# Fitting a helical minibinder to FlbT

A protein surface that mixes exposed aliphatic side chains with charged groups poses an awkward problem: a partner must cover the greasy parts without stripping water from charges it cannot pair. The target here, flagellum biosynthesis repressor protein FlbT 1 from Rhodobacterales, presented such a surface to a 64-residue minibinder. All structures and effects below were computed, and none was confirmed by experiment.

Target sequence: MALKITLKPHERMVVNGCVIRNSDRRHVLMIENRADVVRGEDLLGEDIPATPVKEAYFLIQTALIQPDLRSVLVPKIQTRLVDIATIYSVHMTDGVFEAANFVAVHDFYKAMAALRALMRHEEEVQATLDAQLERDTPQAPLAGVLAPGAEPELAGE

Starting binder: SRAERRQAILDFFKANKYKLTTDEDVEGAKALVRAARRVGDPKLAKKAFNFYRYIILRQALAKQ

Modelled complex:
């Protein structure tokens, strides 16, 4: 079955390990055969807040895209996955063990998929904690990153 | 020195990235945010705050 993919300007995707980056205009692609497709929303950039799972996910993504790095990356990925399994509660780590199995056979596409639910859970918990921090200690970064419509007024420094 | 204080803060972040999180670790991370702000380096202060967010996330997920 064909897959219709809409790409925003400059958006990336990965098809069977091949990185495709869109030009400066929106385009619609049809993928007519079966392919391992990682959409832009499932690709991590270099400037992400670190979490244990996102770090492992990014290493796996790199191994998918850059096969010549796999011999170095696979041991690092497995070490990170063990670390995650020791940090988190046991019933939250099923995806971690599944990812480790896929990494061992170089199925980095499925390894990434195995971690997405845990990454989404991390994001949900982080969002809750961030909202709580904002309520309790509402401190904006310098240089105008404030709530919409707020006027920045900072104490002297 | 200010450079030595910066390095000590960065070393603490590295040493505490992949271990079980205690309430003492959370309080330590908070204290480091305050220390980083006193240094007057905005990038270090942002890094310390992001590490604090990482620590409290790790603790919350370990308790589930």
């Amino acid at each position: 079955m064909a897959l219709k993919i809409t790409l925003k300007p400059h958006e990336r995707m990965v098809v069977n390990g091949c990185v495709i980056r869109n030009s400066d205009r929106r385009h619609v692609l049809m993928i007519e055969n079966r392919a391992d497709v990682v959409r832009g929303e499932d690709l991590l950039g270099e400037d992400i807040p670190a979490t244990p799972v996102k770090e492992a996910y990014f290493l796996i993504q790199t191994a998918l895209i850059q096969p010549d790095l796999r011999s170095v990356l696979v041991p690092k990925i497995q070490t990170r996955l063990v670390d995650i399994a020791t940090i988190y509660s046991v019933h939250m780590t099923d995806g971690v063990f599944e990812a480790a199995n896929f990494v061992a056979v170089h199925d980095f596409y499925k390894a990434m998929a195995a971690l997405r639910a845990l990454m989404r859970h991390e994001e949900e918990v982080q969002a809750t904690l961030d909202a709580q921090l904002e309520r309790d200690t509402p401190q904006a970064p310098l240089a105008g990153v404030l709530a919409p419509g707020a006027e920045p007024e900072l104490a002297g420094e | 020195s200010r450079a030595e204080r910066r390095q000590a803060i960065l070393d603490f972040f590295k040493a505490n990235k992949y271990k079980l999180t205690t309430d003492e670790d959370v309080e330590g991370a908070k204290a480091l945010v305050r220390a980083a702000r006193r240094v007057g380096d905005p990038k270090l202060a942002k890094k310390a705050f992001n590490f604090y967010r990482y620590i409290i996330l790790r603790q919350a997920l370990a308790k589930q």

Each variant was compared with its parent, the best design up to that point. Mutated positions always belong to the binder.

## I56->R

The starting binder had no reliable placement on the target, so I56, in helix 3, had no assignable partners. Given I56->R, the model expected essentially unaltered binding. The placement stayed uncertain, and the starting design remained the parent.

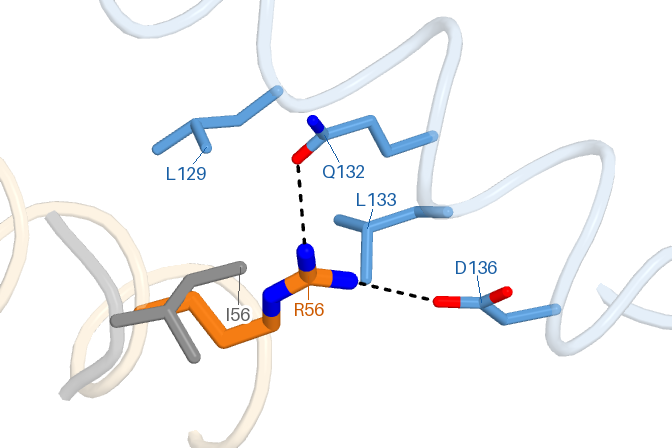
I56->R near target L129, Q132, L133 and D136, with the old side chain gray, the new one orange and target residues blue. The close-ups each come from a single predicted structure, whose polar contacts are dashed; only those that persist from model to model count as bonds in the text.

## Y54->A/L61->T

Two large helix 3 side chains, neither with known partners, were trimmed together. The model said Y54->A/L61->T weakened the interface. Lost hydrophobic surface was a plausible cause, but there was no trustworthy geometry to check it against.

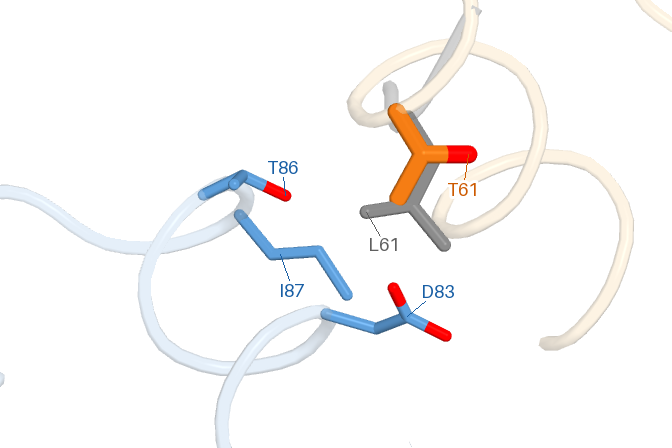
L61->T near target D83, T86 and I87, with the old binder overlaid on the new pose.

## R58->K

This mutation kept the positive charge at another helix 3 position whose contacts were undefined. Predicted binding after R58->K was far stronger. The binder now took up a definite position, with K58 against target P52 and I87. Perhaps the slimmer lysine fitted this nonpolar spot better than a broad guanidinium group. This variant became the parent.

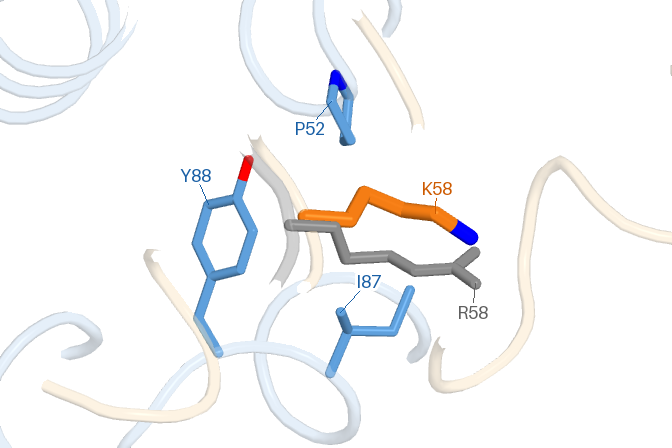
R58->K with target P52, I87 and Y88.

## A62->R

A62, late in helix 3, only grazed target I87, Y88 and S89. For A62->R, the prediction was that binding held about level. The binder shifted, and the arginine lay against target Y88 and hydrogen-bonded to the T86 backbone. These contacts brought no evident net benefit, and the mutation was not kept.

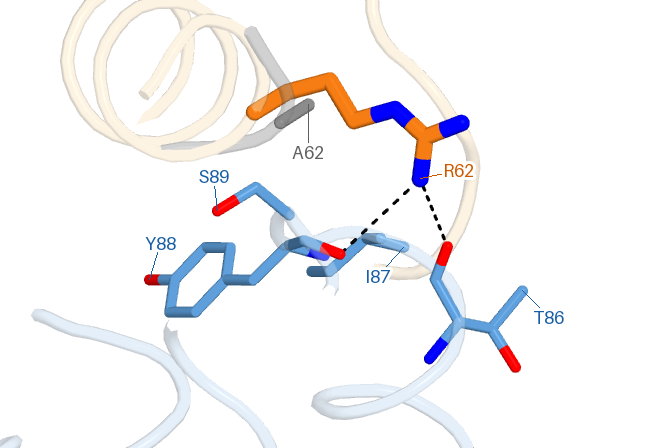
A62->R beside target T86, I87, Y88 and S89.

## Y54->E/I56->V

In the parent, Y54 covered target A50, T51 and P52, while I56 met target L129 and L133. Given Y54->E/I56->V, the model expected greatly diminished binding. It could no longer place the binder reliably. A carboxylate near target E55 or reduced cover for the leucines could have been responsible; the pair did not separate them.

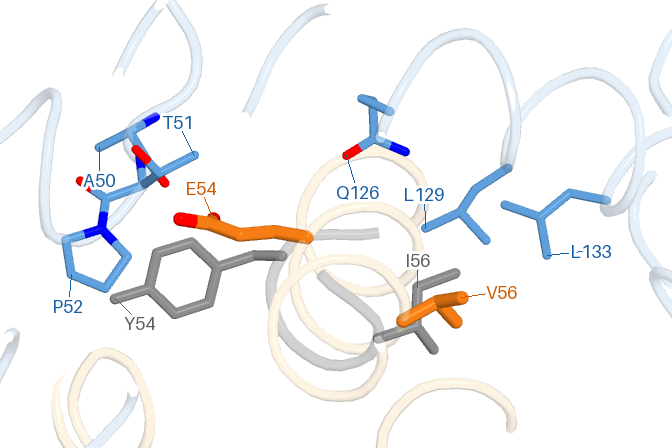
Y54->E/I56->V with target A50, T51, P52, L129 and L133.

## Y18->L

Y18, in helix 1, hydrogen-bonded to target E55 and rested against E55, R80 and D83. The model said Y18->L weakened the interface severely. Leucine touched only target P52 and D83. Binder Y54 picked up E55, and target I87 exchanged binder L20 for A62, but this apparently could not replace the tyrosine's reach and hydroxyl.

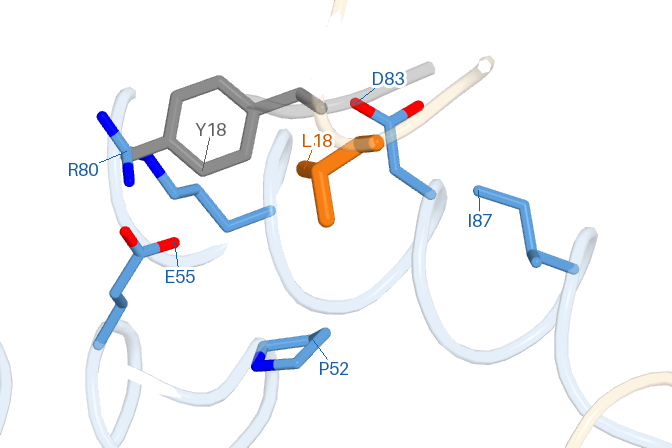
Y18->L among target P52, E55, R80, D83 and I87.

## Y18->K

Here a flexible cation replaced the same tyrosine between target E55, R80 and D83. Computed binding after Y18->K was much weaker. The lysine merely brushed target D83 and I87, although binder Y54 again engaged E55 and binder R53 reached target V145. Nearby acids were seemingly not enough to hold a lysine where the ring had been.

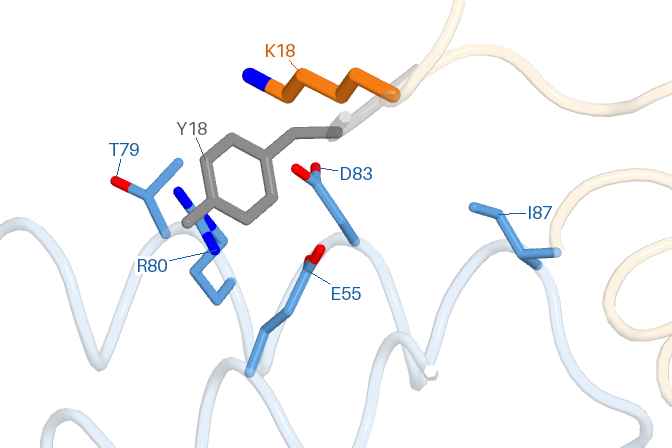
Y18->K with target E55, T79, R80, D83 and I87.

## Y18->K/L20->F

The same lysine was paired with a mutation at L20, a loop residue that leaned on target I87. For Y18->K/L20->F, the prediction was that binding worsened sharply. In a shifted pose, F20 still met I87 and binder K19 formed a salt bridge with target D83, but K18 had no lasting partner. The tyrosine's loss probably still dominated.

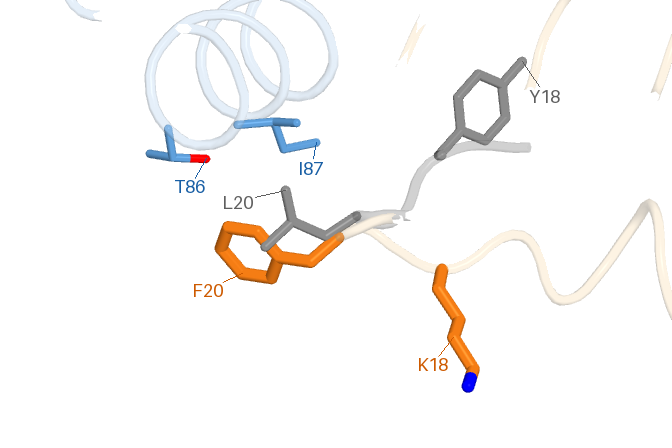
Y18->K/L20->F near target T86 and I87, with the old binder superposed on the new pose.

## L20->A/R53->H

L20 contacted target I87, while R53, in helix 3, lay along target Q126 and formed a salt bridge with D130. Given L20->A/R53->H, the model expected much poorer binding. No dependable pose remained. Alanine offers little packing surface, and histidine is short and mostly neutral, so either could have contributed.

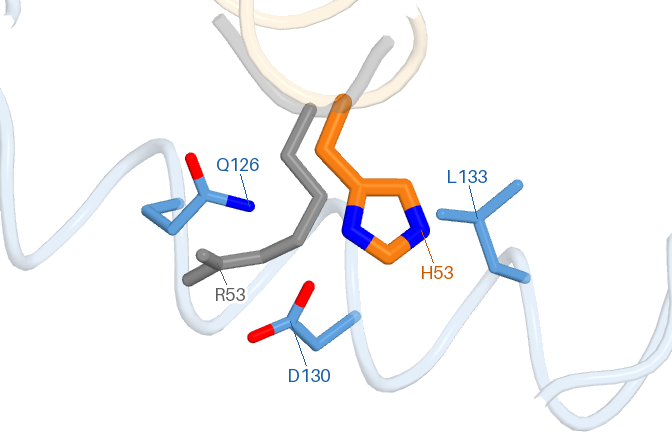
R53->H with target Q126, D130 and L133.

## Y18->R

Arginine took the place of the tyrosine that contacted target E55, R80 and D83. The model said Y18->R weakened the interface. The binder moved, with R18 forming a salt bridge to D83 and lying against R80, while binder Y54 bonded to E55. Retained packing may explain why arginine cost less than lysine, despite bringing a like charge close to R80.

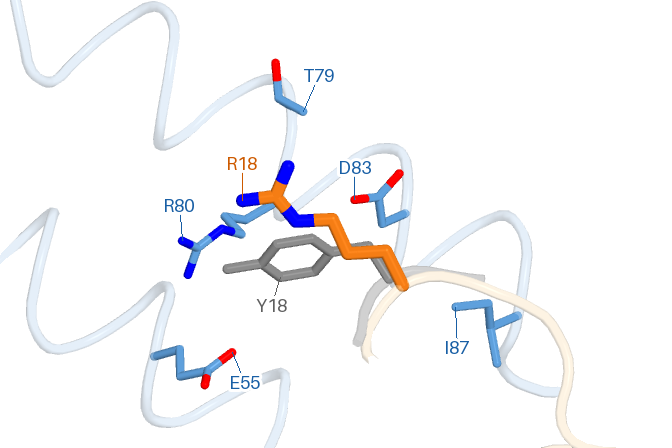
Y18->R among target E55, T79, R80, D83 and I87.

## Q64->N

The binder's terminal Q64 touched target H121 and hydrogen-bonded to it. Modelled binding after Q64->N was weaker. Asparagine only skimmed target S89 and H91, suggesting that one methylene fewer put H121 out of reach. New contacts from binder L10 and F13 to target L154 did not make up the difference.

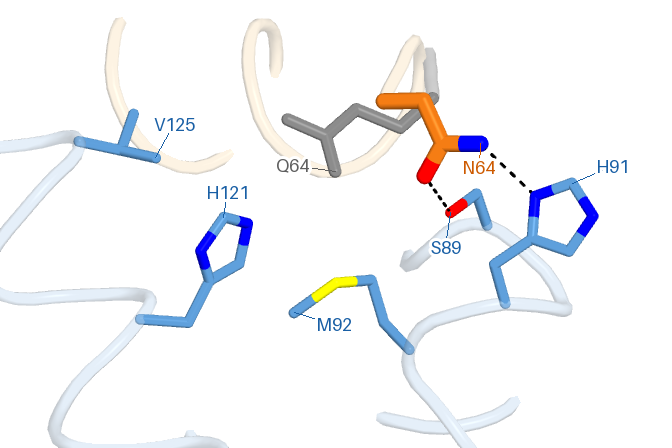
Q64->N with target S89, H91, M92, H121 and V125.

## Y18->K/Y52->R

Two tyrosines were replaced: Y18, at target E55, R80 and D83, and Y52 of helix 3, on target L133. For Y18->K/Y52->R, the prediction was a large loss of binding. R52 still met L133, but K18 found no stable contact. Binder R53 gained a hydrogen bond to target Q126, while binder L61 lost its backbone bond to target S89. Since Y18->K alone was so costly, little could be inferred about R52.

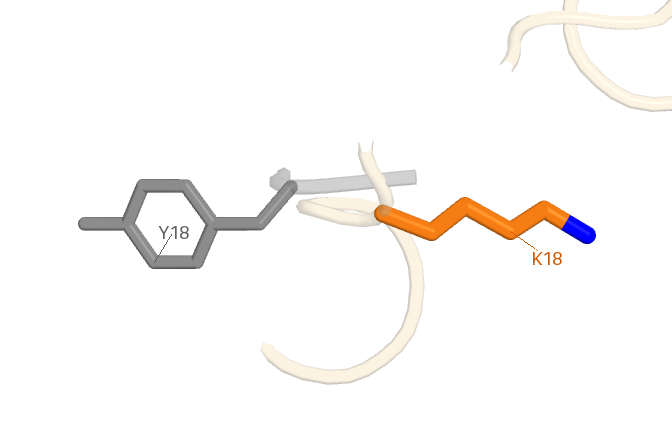
Y18->K with the old binder overlaid on the new pose and no target residue near enough to draw.

## Y18->F

This mutation removed just the hydroxyl through which Y18 bonded to target E55. Given Y18->F, the model expected diminished binding. The ring stayed on target R80 and D83, but its E55 contact disappeared, as did the bond from binder Q64 to target H121. The loss was milder than with leucine or lysine, suggesting that ring and hydroxyl both contributed.

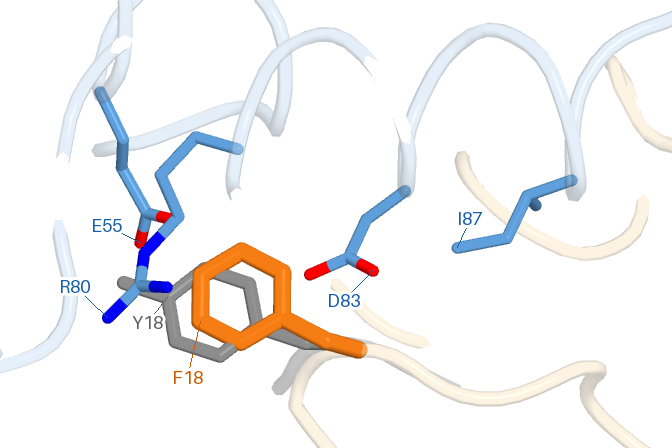
Y18->F with target E55, R80, D83 and I87.

## I56->R/Q59->V

The parent still carried only R58->K. Its I56 sat on target L129 and L133, whereas Q59, a turn along helix 3, had no consistent partner. The model said I56->R/Q59->V strengthened the interface. R56 kept L129, and V59 made no steady contact. As the binder shifted, its Y54 bonded to target E55, Y18 lost its packing on that glutamate, and T21 replaced L20 on target I87.

The gain may have come from this reseating. I56->R had been tried alone only in the poorly placed starting design, so neither mutation could take the credit. Both were carried forward.

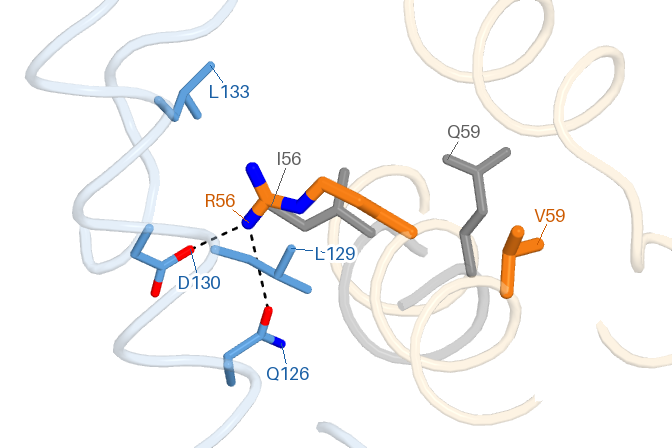
I56->R/Q59->V with target Q126, L129, D130 and L133.

## Y52->M

In the new parent, Y52 made only glancing contact with target L133. Predicted binding after Y52->M was about the same. The pose shifted, but methionine was equally peripheral, consistent with a position that contributed little. The parent kept its tyrosine.

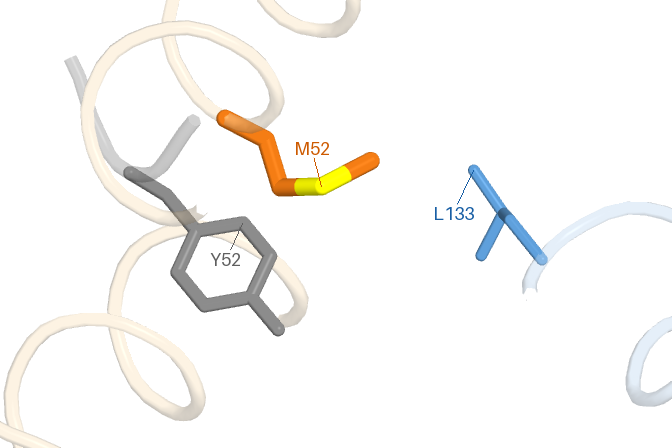
Y52->M beside target L133.

## Y54->F

Y54 now lay across target A50, T51, P52 and E55, hydrogen-bonding to the glutamate. For Y54->F, the prediction was that binding roughly held. Phenylalanine preserved the packing without that bond, and in the adjusted pose the backbone of binder R53 bonded to target Q126. The ring seemed to matter more than the hydroxyl here. The parent was unchanged.

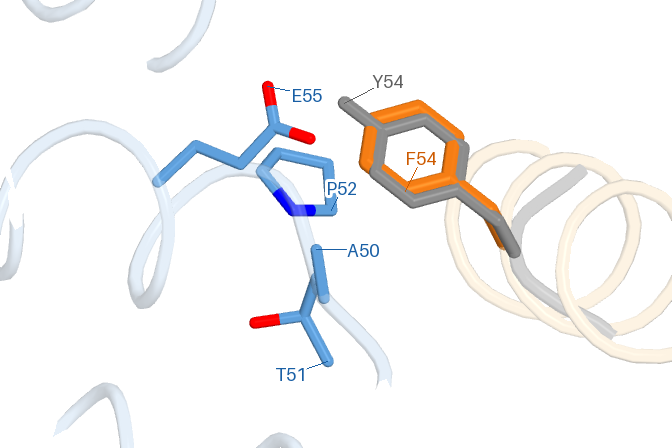
Y54->F with target A50, T51, P52 and E55.

## A60->T

A60, in helix 3, rested on target L129. Given A60->T, the model expected improved binding. Threonine kept that partner, while hydrogen bonds appeared from the backbone of binder R53 to target Q126, and from those of binder L61 and A62 to target S89. Binder T21 left target I87. The larger side chain may have adjusted how the helix sat, though its own contacts did not explain the gain. The mutation was kept.

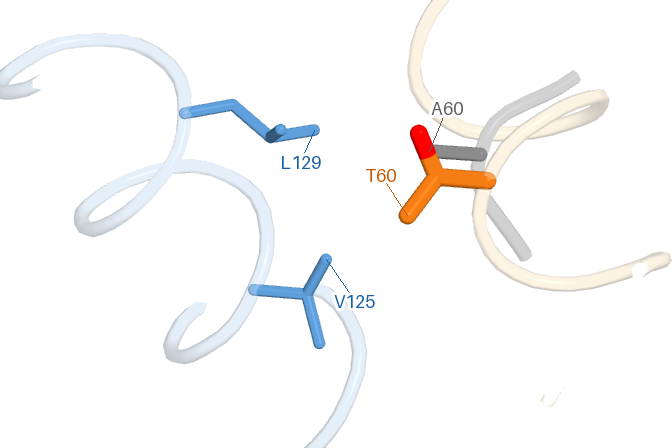
A60->T with target V125 and L129.

## The design with I56->R/R58->K/Q59->V/A60->T

The best design carried these four mutations. It had a confidently modelled interface and was predicted to bind far better than the start.

Final binder: SRAERRQAILDFFKANKYKLTTDEDVEGAKALVRAARRVGDPKLAKKAFNFYRYIRLKVTLAKQ

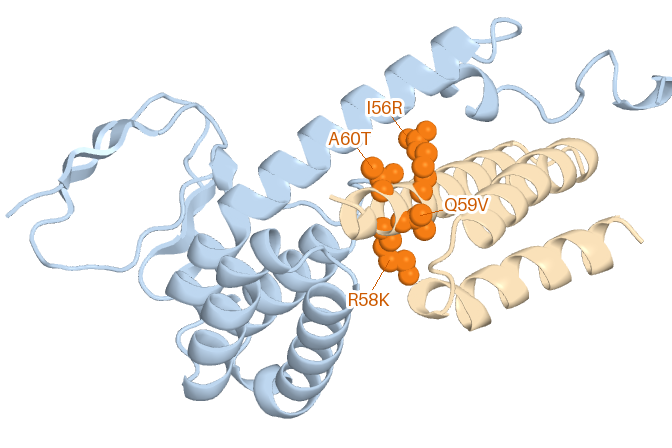
The final complex, with the target pale blue, the binder pale orange and side chains that differ from the start as orange spheres.

The predictions favored an interface built mainly on binder helix 3. Its hydrophobic center placed L57 against target T51, E122, V125 and Q126, and L61 against target Y88, M92, E122 and V125, with F49 farther along on target L133. Around this center, the preferred side chains were an aromatic ring at 54 over target A50 to P52, lysine rather than arginine at 58, and threonine rather than alanine at 60. Arginine at 56 was favored together with valine at 59.

Polar contacts framed that packing. In the final model, binder R53 and R56 both paired with target D130, K17 with target E55, and R37 with target E151, while the binder's C-terminal backbone bonded to target S89. Position 18 did best with tyrosine, which reached both E55 and R80 on the target, and position 64 with a glutamine long enough to meet target H121.

The predictions argued against replacing Y18, shortening Q64, or making the paired cuts in side-chain size at 54 and 56, 54 and 61, or 20 and 53. They tolerated methionine at 52, phenylalanine at 54 and arginine at 62 without rewarding them.